# Nanobody mutations and their predicted effects on binding

The target is [ribosomal protein bS18]-alanine N-acetyltransferase from Microbulbifer.

Target sequence: MSADDIAAVHTNEILAYSHPWTQDVFHDCLTNGCSCLVAETDNKIVGHGIMSAPFGQARIFNICIAPQWQGRGFGRLMVEHMLDVGRKYGAQIAFLEVRPSNVNAIRLYKSIGFSEVGRRRNYYPAEDSREDAIVMALPLTSGTAGFCSALRPRC

Starting nanobody, numbered sequentially rather than by an antibody scheme: QVQLVESGGGLVQAGGSLRLSCAVSGRTSNILGVGWFRQAPGKEREFVATIIRVINFTLYADSVKGRFTISRDTAKNMVFLQMNSLKIEDTALYYCAVILRGYYGLIDSAESMDYWGQGTQVTVSS

Predicted starting complex, target first:
């Protein structure tokens, strides 16, 4: 992601979320040592992700797939790429937060191997109230499982 | 509200072993993880090990890696620190601590801990 990408990133962000990040937040992430990622096809930004990996602990702050590109596997590819970035920074564990109401995201994260490890009460804004955040975690260096892990290349 | 009680400290000869226990009681349903820290006289509190409760992920300080093992009893609210090949420099007051609030801060930082025990003394003699 570069500064020239932020307008398109922000357009996707406001279409995907009821409480979107602002352009200024994306600019701050670019200047403050975050890994700011975009996924592209045919010179179109289809999604973005914001993360950091300080002191061997990766944190995924924002993941967005543009609505017209959702349901096509790009969410999984984005998360897997962000985990690879975390591994390259030496991260041993990844954390993220998700709304309990976002059942599709939770299903995706569980299928990748994330587990719920905690909750933050009333973290997210909602229409007439607030919604909890589910905290999920994935070990990045756990178990070089034996020869036949489900997510491995063919033997 | 969470209460923590450490036990298993004592005097041990260099090269020996001890097992510390941390009994965790109160509102335990929101515990993300349990850590062990130590403080020698005149020194700052130092990270030893953390376990993330649900996934059993463990993290160790470099100074204890390969010698110390953190574990939990899944049937009890107990966390253990098995300390092998003890050295004189392992002499300290050992604390257990809990993280309740999701992923705020680093899991190996004292500032991220929400509750602390009183500590148990470990003394390693030559």
């Amino acid at each position: 992601m570069s500064a020239d990408d932020i307008a398109a990133v922000h357009t996707n962000e406001i279409l995907a979320y009821s409480h979107p990040w602002t352009q200024d937040v994306f600019h701050d992430c670019l200047t403050n040592g975050c890994s700011c990622l975009v996924a592209e096809t045919d010179n179109k930004i289809v999604g973005h992700g914001i993360m950091s990996a300080p002191f061997g602990q990766a944190r995924i702050f924002n993941i967005c797939i543009a609505p017209q590109w959702q349901g096509r596997g790009f969410g999984r590819l984005m998360v897997e790429h962000m985990l690879d970035v975390g591994r390259k920074y030496g991260a041993q564990i990844a954390f993220l937060e998700v709304r309990p109401s976002n059942v599709n995201a939770i299903r995706l994260y569980k299928s990748i191997g994330f587990s719920e490890v905690g909750r933050r009460r009333n973290y997210y804004p909602a229409e007439d109230s607030r919604e909890d955040a589910i905290v999920m975690a994935l070990p990045l260096t756990s178990g070089t499982a034996g020869f036949c892990s489900a997510l491995r290349p063919r033997c | 509200q969470v209460q923590l009680v450490e036990s298993g400290g004592g005097l041990v000869q260099a090269g020996g072993s001890l097992r510390l226990s941390c009994a965790v009681s109160g509102r335990t349903s929101n515990i993300l993880g349990v850590g062990w820290f130590r403080q020698a006289p005149g020194k700052e509190r130092e990270f030893v090990a953390t376990i993330i409760r649900v996934i059993n992920f463990t993290l160790y300080a470099d100074s204890v890696k390969g010698r110390f093992t953190i574990s939990r009893d899944t049937a009890k609210n107990m966390v253990f620190l098995q300390m092998n090949s003890l050295k004189i420099e392992d002499t300290a007051l050992y604390y257990c601590a809990v993280i309740l609030r999701g992923y705020y801060g680093l899991i190996d930082s004292a500032e991220s801990m929400d509750y602390w025990g009183q500590g148990t003394q470990v003394t390693v003699s030559s």

Every structure and outcome below comes from computer modelling of the interface, not from measurement.

1. How would binding to the target shift if the binder took on F57→L? Prediction: it would likely weaken. In the parent sequence, this CDR2 phenylalanine rests against target Q92, I93 and P139. The mutant cannot be placed reliably, but leucine, though also hydrophobic, may cover that patch less well than a broad ring.

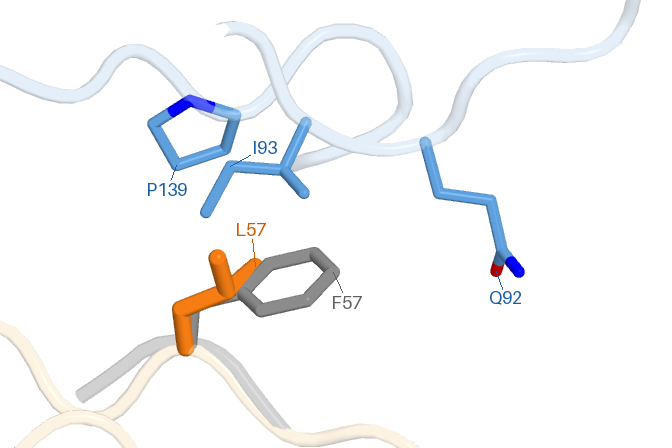
F57→L overlaid on the parent's pose near target Q92, I93 and P139, with the old side chain gray, the new one orange and target residues blue. Throughout, dashed lines are the polar contacts of just the one model drawn; the description keeps to bonds found in a majority of the models.

2. Does D108→L raise binding? Prediction: it doesn't; it lowers it. Binder D108, in CDR3, hydrogen-bonds to target Q57. The mutant's own contacts are uncertain, but a leucine side chain cannot form hydrogen bonds, which suggests that this position needs a polar group.

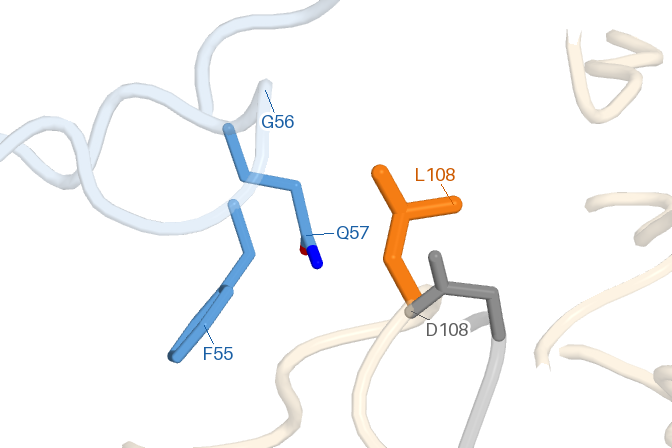
Binder D108→L with target F55, G56 and Q57.

3. What happens to affinity when F57→Q is introduced into the binder? Prediction: affinity falls. No dependable binding geometry emerges. A flexible, polar amide is probably a poor substitute for the ring against the nonpolar target residues I93 and P139.

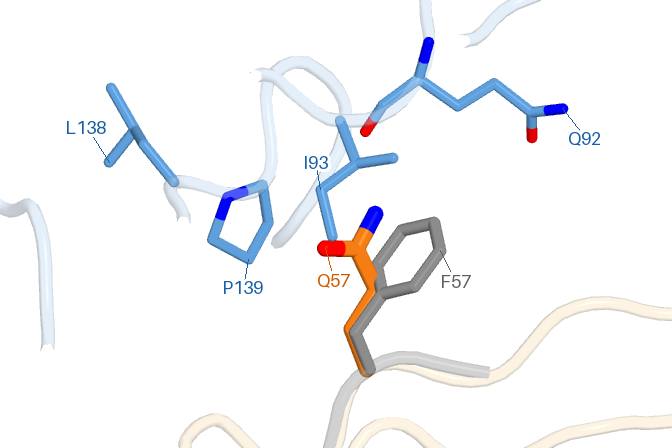
F57→Q overlaid on the parent's pose, with target Q92, I93, L138 and P139.

4. Does F57→D/G102→R/L106→Y make a better or a worse binder? Prediction: a worse binder, whose position on the target is unresolved. A charge replaces the ring beside target I93 and P139. In CDR3, larger residues replace G102, which only grazes target R120, and L106, which lies against target F55 and Q57. Losing the ring is a plausible cause, but the three effects cannot be separated.

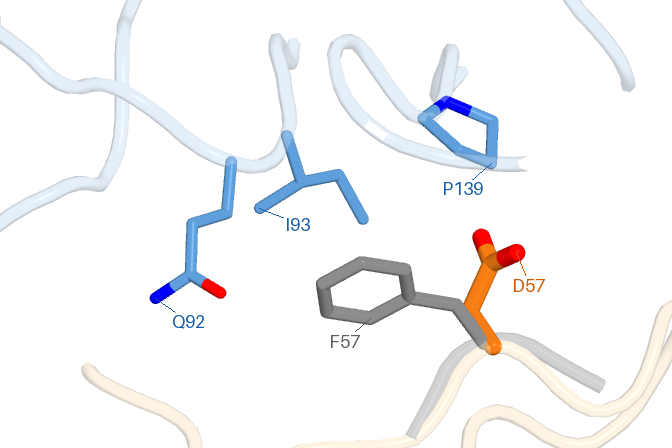
F57→D overlaid on the parent's pose, with target Q92, I93 and P139.

5. In the computational model, does F57→I/G102→F/D108→V tighten or loosen the complex? Prediction: it loosens the complex. This mutant gives up both the CDR2 ring and the side chain that hydrogen-bonds to target Q57, while adding bulk near target R120. Its contacts cannot be read with confidence, and any of these changes could contribute.

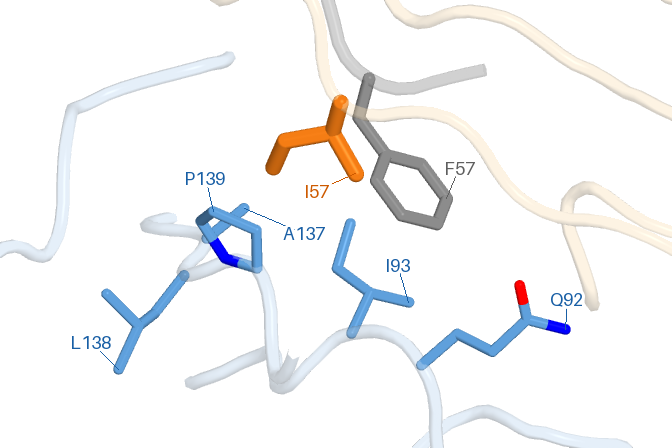
F57→I with target Q92, I93, A137, L138 and P139.

6. How would binding shift if the binder took on Y103→D/Y104→F/L106→F in CDR3? Prediction: it would probably stay about the same. Binder Y103 touches target F95 and E97 and makes a backbone hydrogen bond to R59; D103 instead forms a salt bridge with target R120. The ring at 104 moves from target R120 to F95 and V135, while F106 adds target P54 to its contacts with F55 and Q57. Gains and losses may cancel, and the starting nanobody remains the parent sequence.

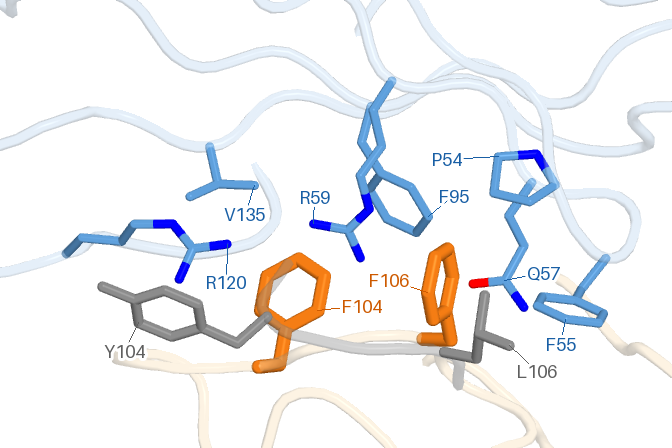
Y104→F/L106→F with target P54, F55, Q57, F95, R120 and V135.

7. Does I107→L raise binding? Prediction: it does. This CDR3 residue keeps its backbone hydrogen bond to target Q57 and its contact with F95, and now also nestles against Q57. Leucine branches farther from the backbone, which may fit better here. Elsewhere, binder R101 gains a salt bridge with target E116, and binder I52 loses contact with target V117. I107→L is carried forward.

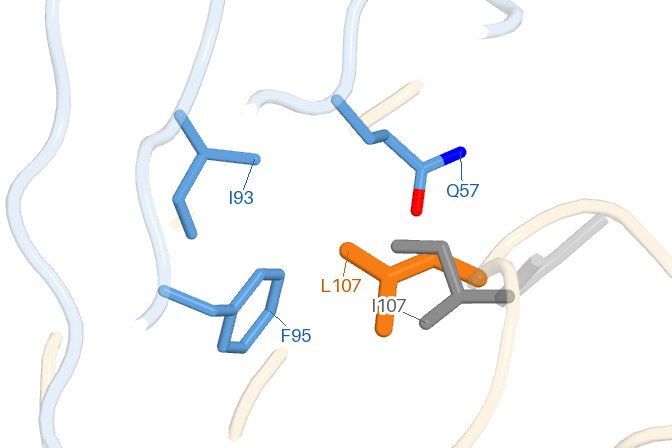
I107→L with target Q57, I93 and F95.

8. What happens to affinity when L32→F/N56→Y/Y104→D is introduced? Prediction: affinity falls. In the parent sequence, Y104 contacts target R59, F95, R120 and V135 and hydrogen-bonds to E97. Binder L32, in CDR1, touches target V117, while N56, in CDR2, has no consistent partner. Aspartate at 104 might forfeit the ring's packing and repel E97, although the mutant has no reliable placement and no single mutation can be blamed.

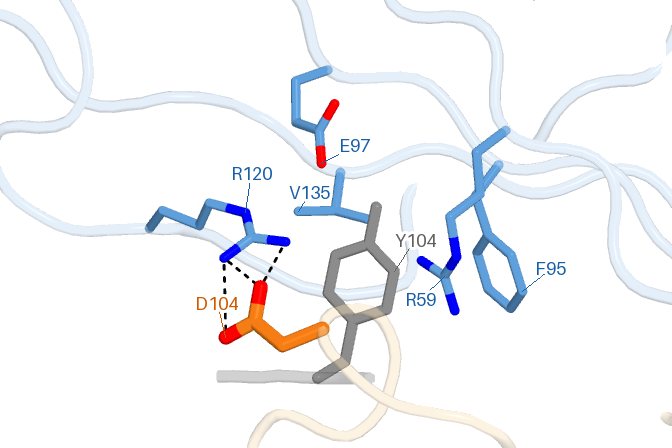
Y104→D with target R59, F95, E97, R120 and V135.

9. Does F57→S make a better or a worse binder? Prediction: a much worse binder. The model settles on no clear arrangement, and small, polar serine presumably leaves target Q92, I93 and P139 largely uncovered. Together with the leucine and glutamine mutants, this points to a need for a large, flat, nonpolar side chain.

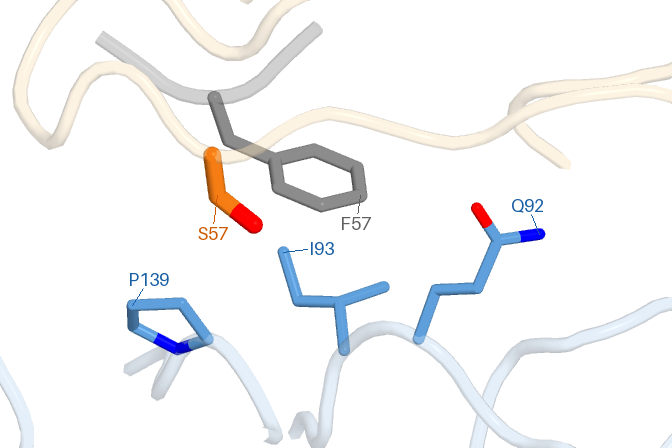
F57→S with target Q92, I93 and P139.

10. In the model, does R101→I tighten or loosen the complex? Prediction: it tightens the complex. Binder R101, in CDR3, has a salt bridge with target E116, a contact with G118 and a backbone-to-backbone hydrogen bond with R119. Isoleucine gives up both polar links and lies against target G118 and R120, while binder L32 gains contact with target F95. A compact hydrophobic side chain may suit this strand better than a long, charged one. R101→I joins the parent sequence.

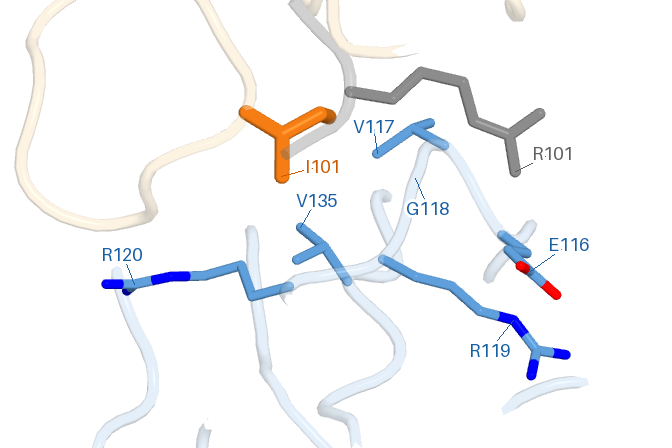
R101→I with target E116 through R120 and V135.

11. How would binding shift if the binder took on L32→H/I55→A/I101→F? Prediction: it would likely weaken sharply. In the parent sequence, L32 meets target F95 and V117, I55 in CDR2 meets target V117 and P139, and I101 meets target G118 and R120. Making the first more polar, the second smaller and the third bulkier may disrupt this packing. With the mutant's geometry uncertain, each mutation's share is unknown.

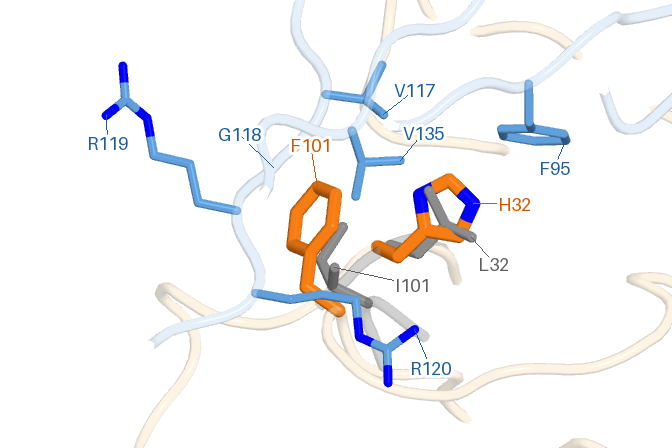
L32→H/I101→F overlaid on the parent's pose, with target F95, V117 through R120 and V135.

12. Does S109→Q raise binding? Prediction: it does. Serine at this CDR3 position makes no lasting contact with the target, whereas glutamine leans on target F55. The longer side chain probably extends the interface by reaching a ring that serine cannot. S109→Q is kept.

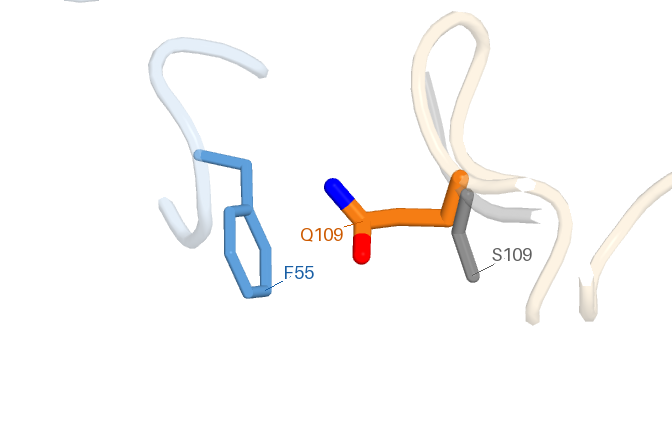
S109→Q with target F55.

13. What happens to affinity when V54→K/G102→Q/D108→N is introduced? Prediction: affinity rises. Binder K54, in CDR2, touches target V117 as valine does. Where G102 only brushes target R120, Q102 lies against R120 and R121, makes a backbone hydrogen bond to R120 and hydrogen-bonds to the backbone of R121. Binder N108 retains the hydrogen bond to target Q57 and adds one to the backbone of target F55. Meanwhile, binder I101 trades target R120 for R119, and binder Y104 regains contact with target R59 and F95. The new hydrogen bonds plausibly help, but no mutation is tested alone. All three are carried forward.

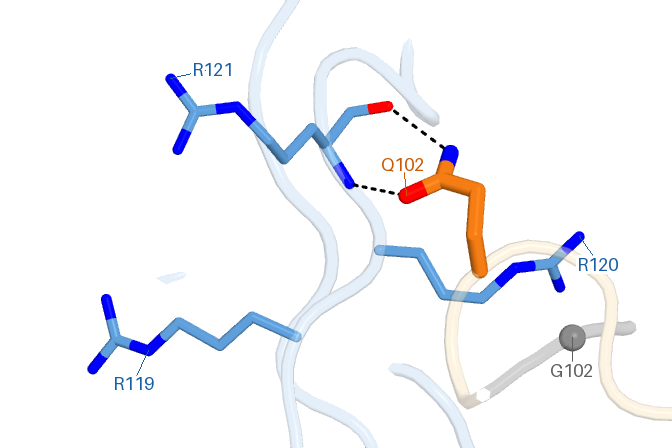
G102→Q with target R119, R120 and R121.

14. Does I101→R make a better or a worse binder? Prediction: a much worse binder. In the parent sequence, I101 spans target V117, G118, R119 and V135. Arginine keeps only G118 and does not recover its earlier salt bridge. Binder L32 also loses target F95, and binder Q102 loses its packing against target R120 and its hydrogen bond to the R121 backbone. Isoleucine therefore seems to help seat other binder residues too.

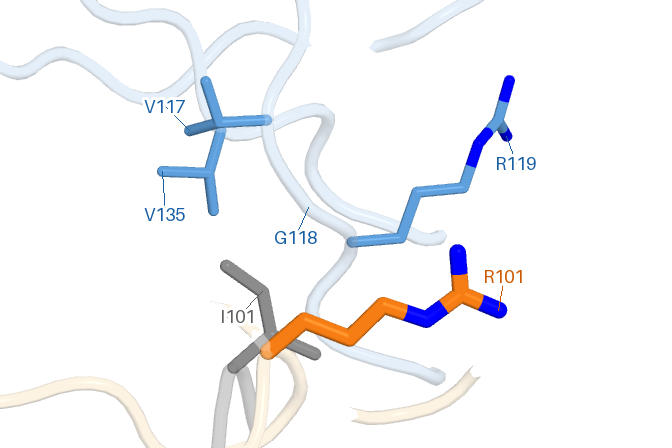
I101→R with target V117, G118, R119 and V135.

15. In the model, does the binder mutation I55→F tighten or loosen the complex? Prediction: it loosens the complex. The new ring keeps isoleucine's contacts with target V117 and P139 and adds A137, so the contacts alone do not explain the loss. The parent sequence retains I55.

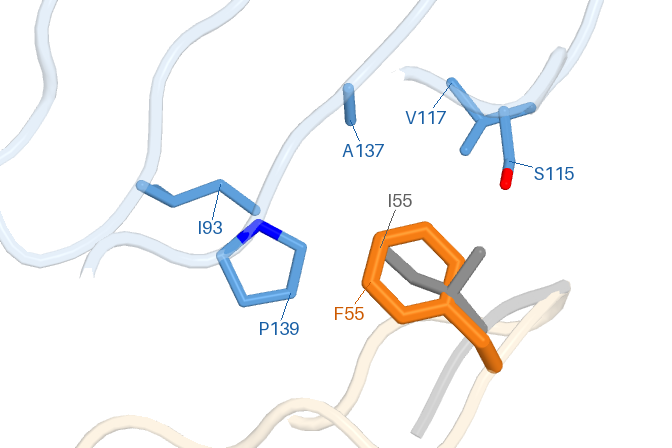
Binder I55→F with target I93, S115, V117, A137 and P139.

The best design overall carries V54→K/R101→I/G102→Q/I107→L/D108→N/S109→Q. Its interface is modelled with confidence, and it is predicted to bind far better than the starting nanobody.

Final sequence: QVQLVESGGGLVQAGGSLRLSCAVSGRTSNILGVGWFRQAPGKEREFVATIIRKINFTLYADSVKGRFTISRDTAKNMVFLQMNSLKIEDTALYYCAVILIQYYGLLNQAESMDYWGQGTQVTVSS

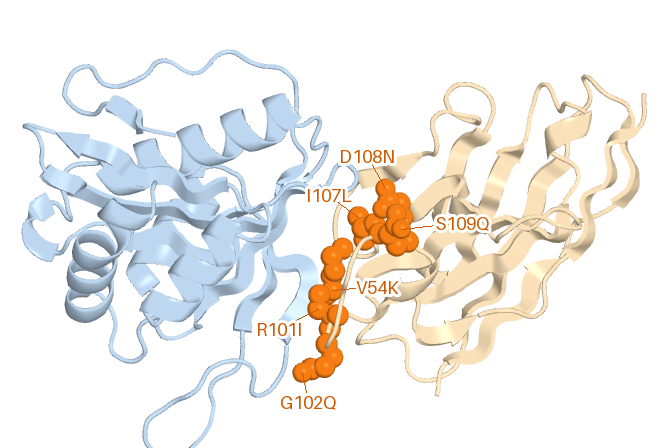
The whole final complex, with the target pale blue, the binder pale orange and side chains that differ from the start as orange spheres.

Against this target, the predictions favor hydrophobic cover over I93, F95, V117, V135 and P139. On the binder, that means an aromatic ring at 57, isoleucine at 101 and leucine at 107, supported by the aliphatic L32, I52 and I55. Binder Y104 adds a ring against target F95 and V135 and a hydrogen bond to E97, although its contribution is never isolated.

Around that core, the favored design uses backbone hydrogen bonds from binder G105 and L107 to target R59 and Q57, respectively. Neutral amides appear to suit the target's loops: binder Q102 reaches target R121, while N108 and Q109 join L106 around target F55. Of these amides, only Q109 shows a predicted benefit in a single mutant.

The predictions argue against smaller or polar replacements for binder F57, arginine at 101, leucine at 108 and phenylalanine at 55, and more tentatively against aspartate at 104. They also suggest that an added contact or a salt bridge is no guarantee of improvement if the side chain fits its surroundings less well.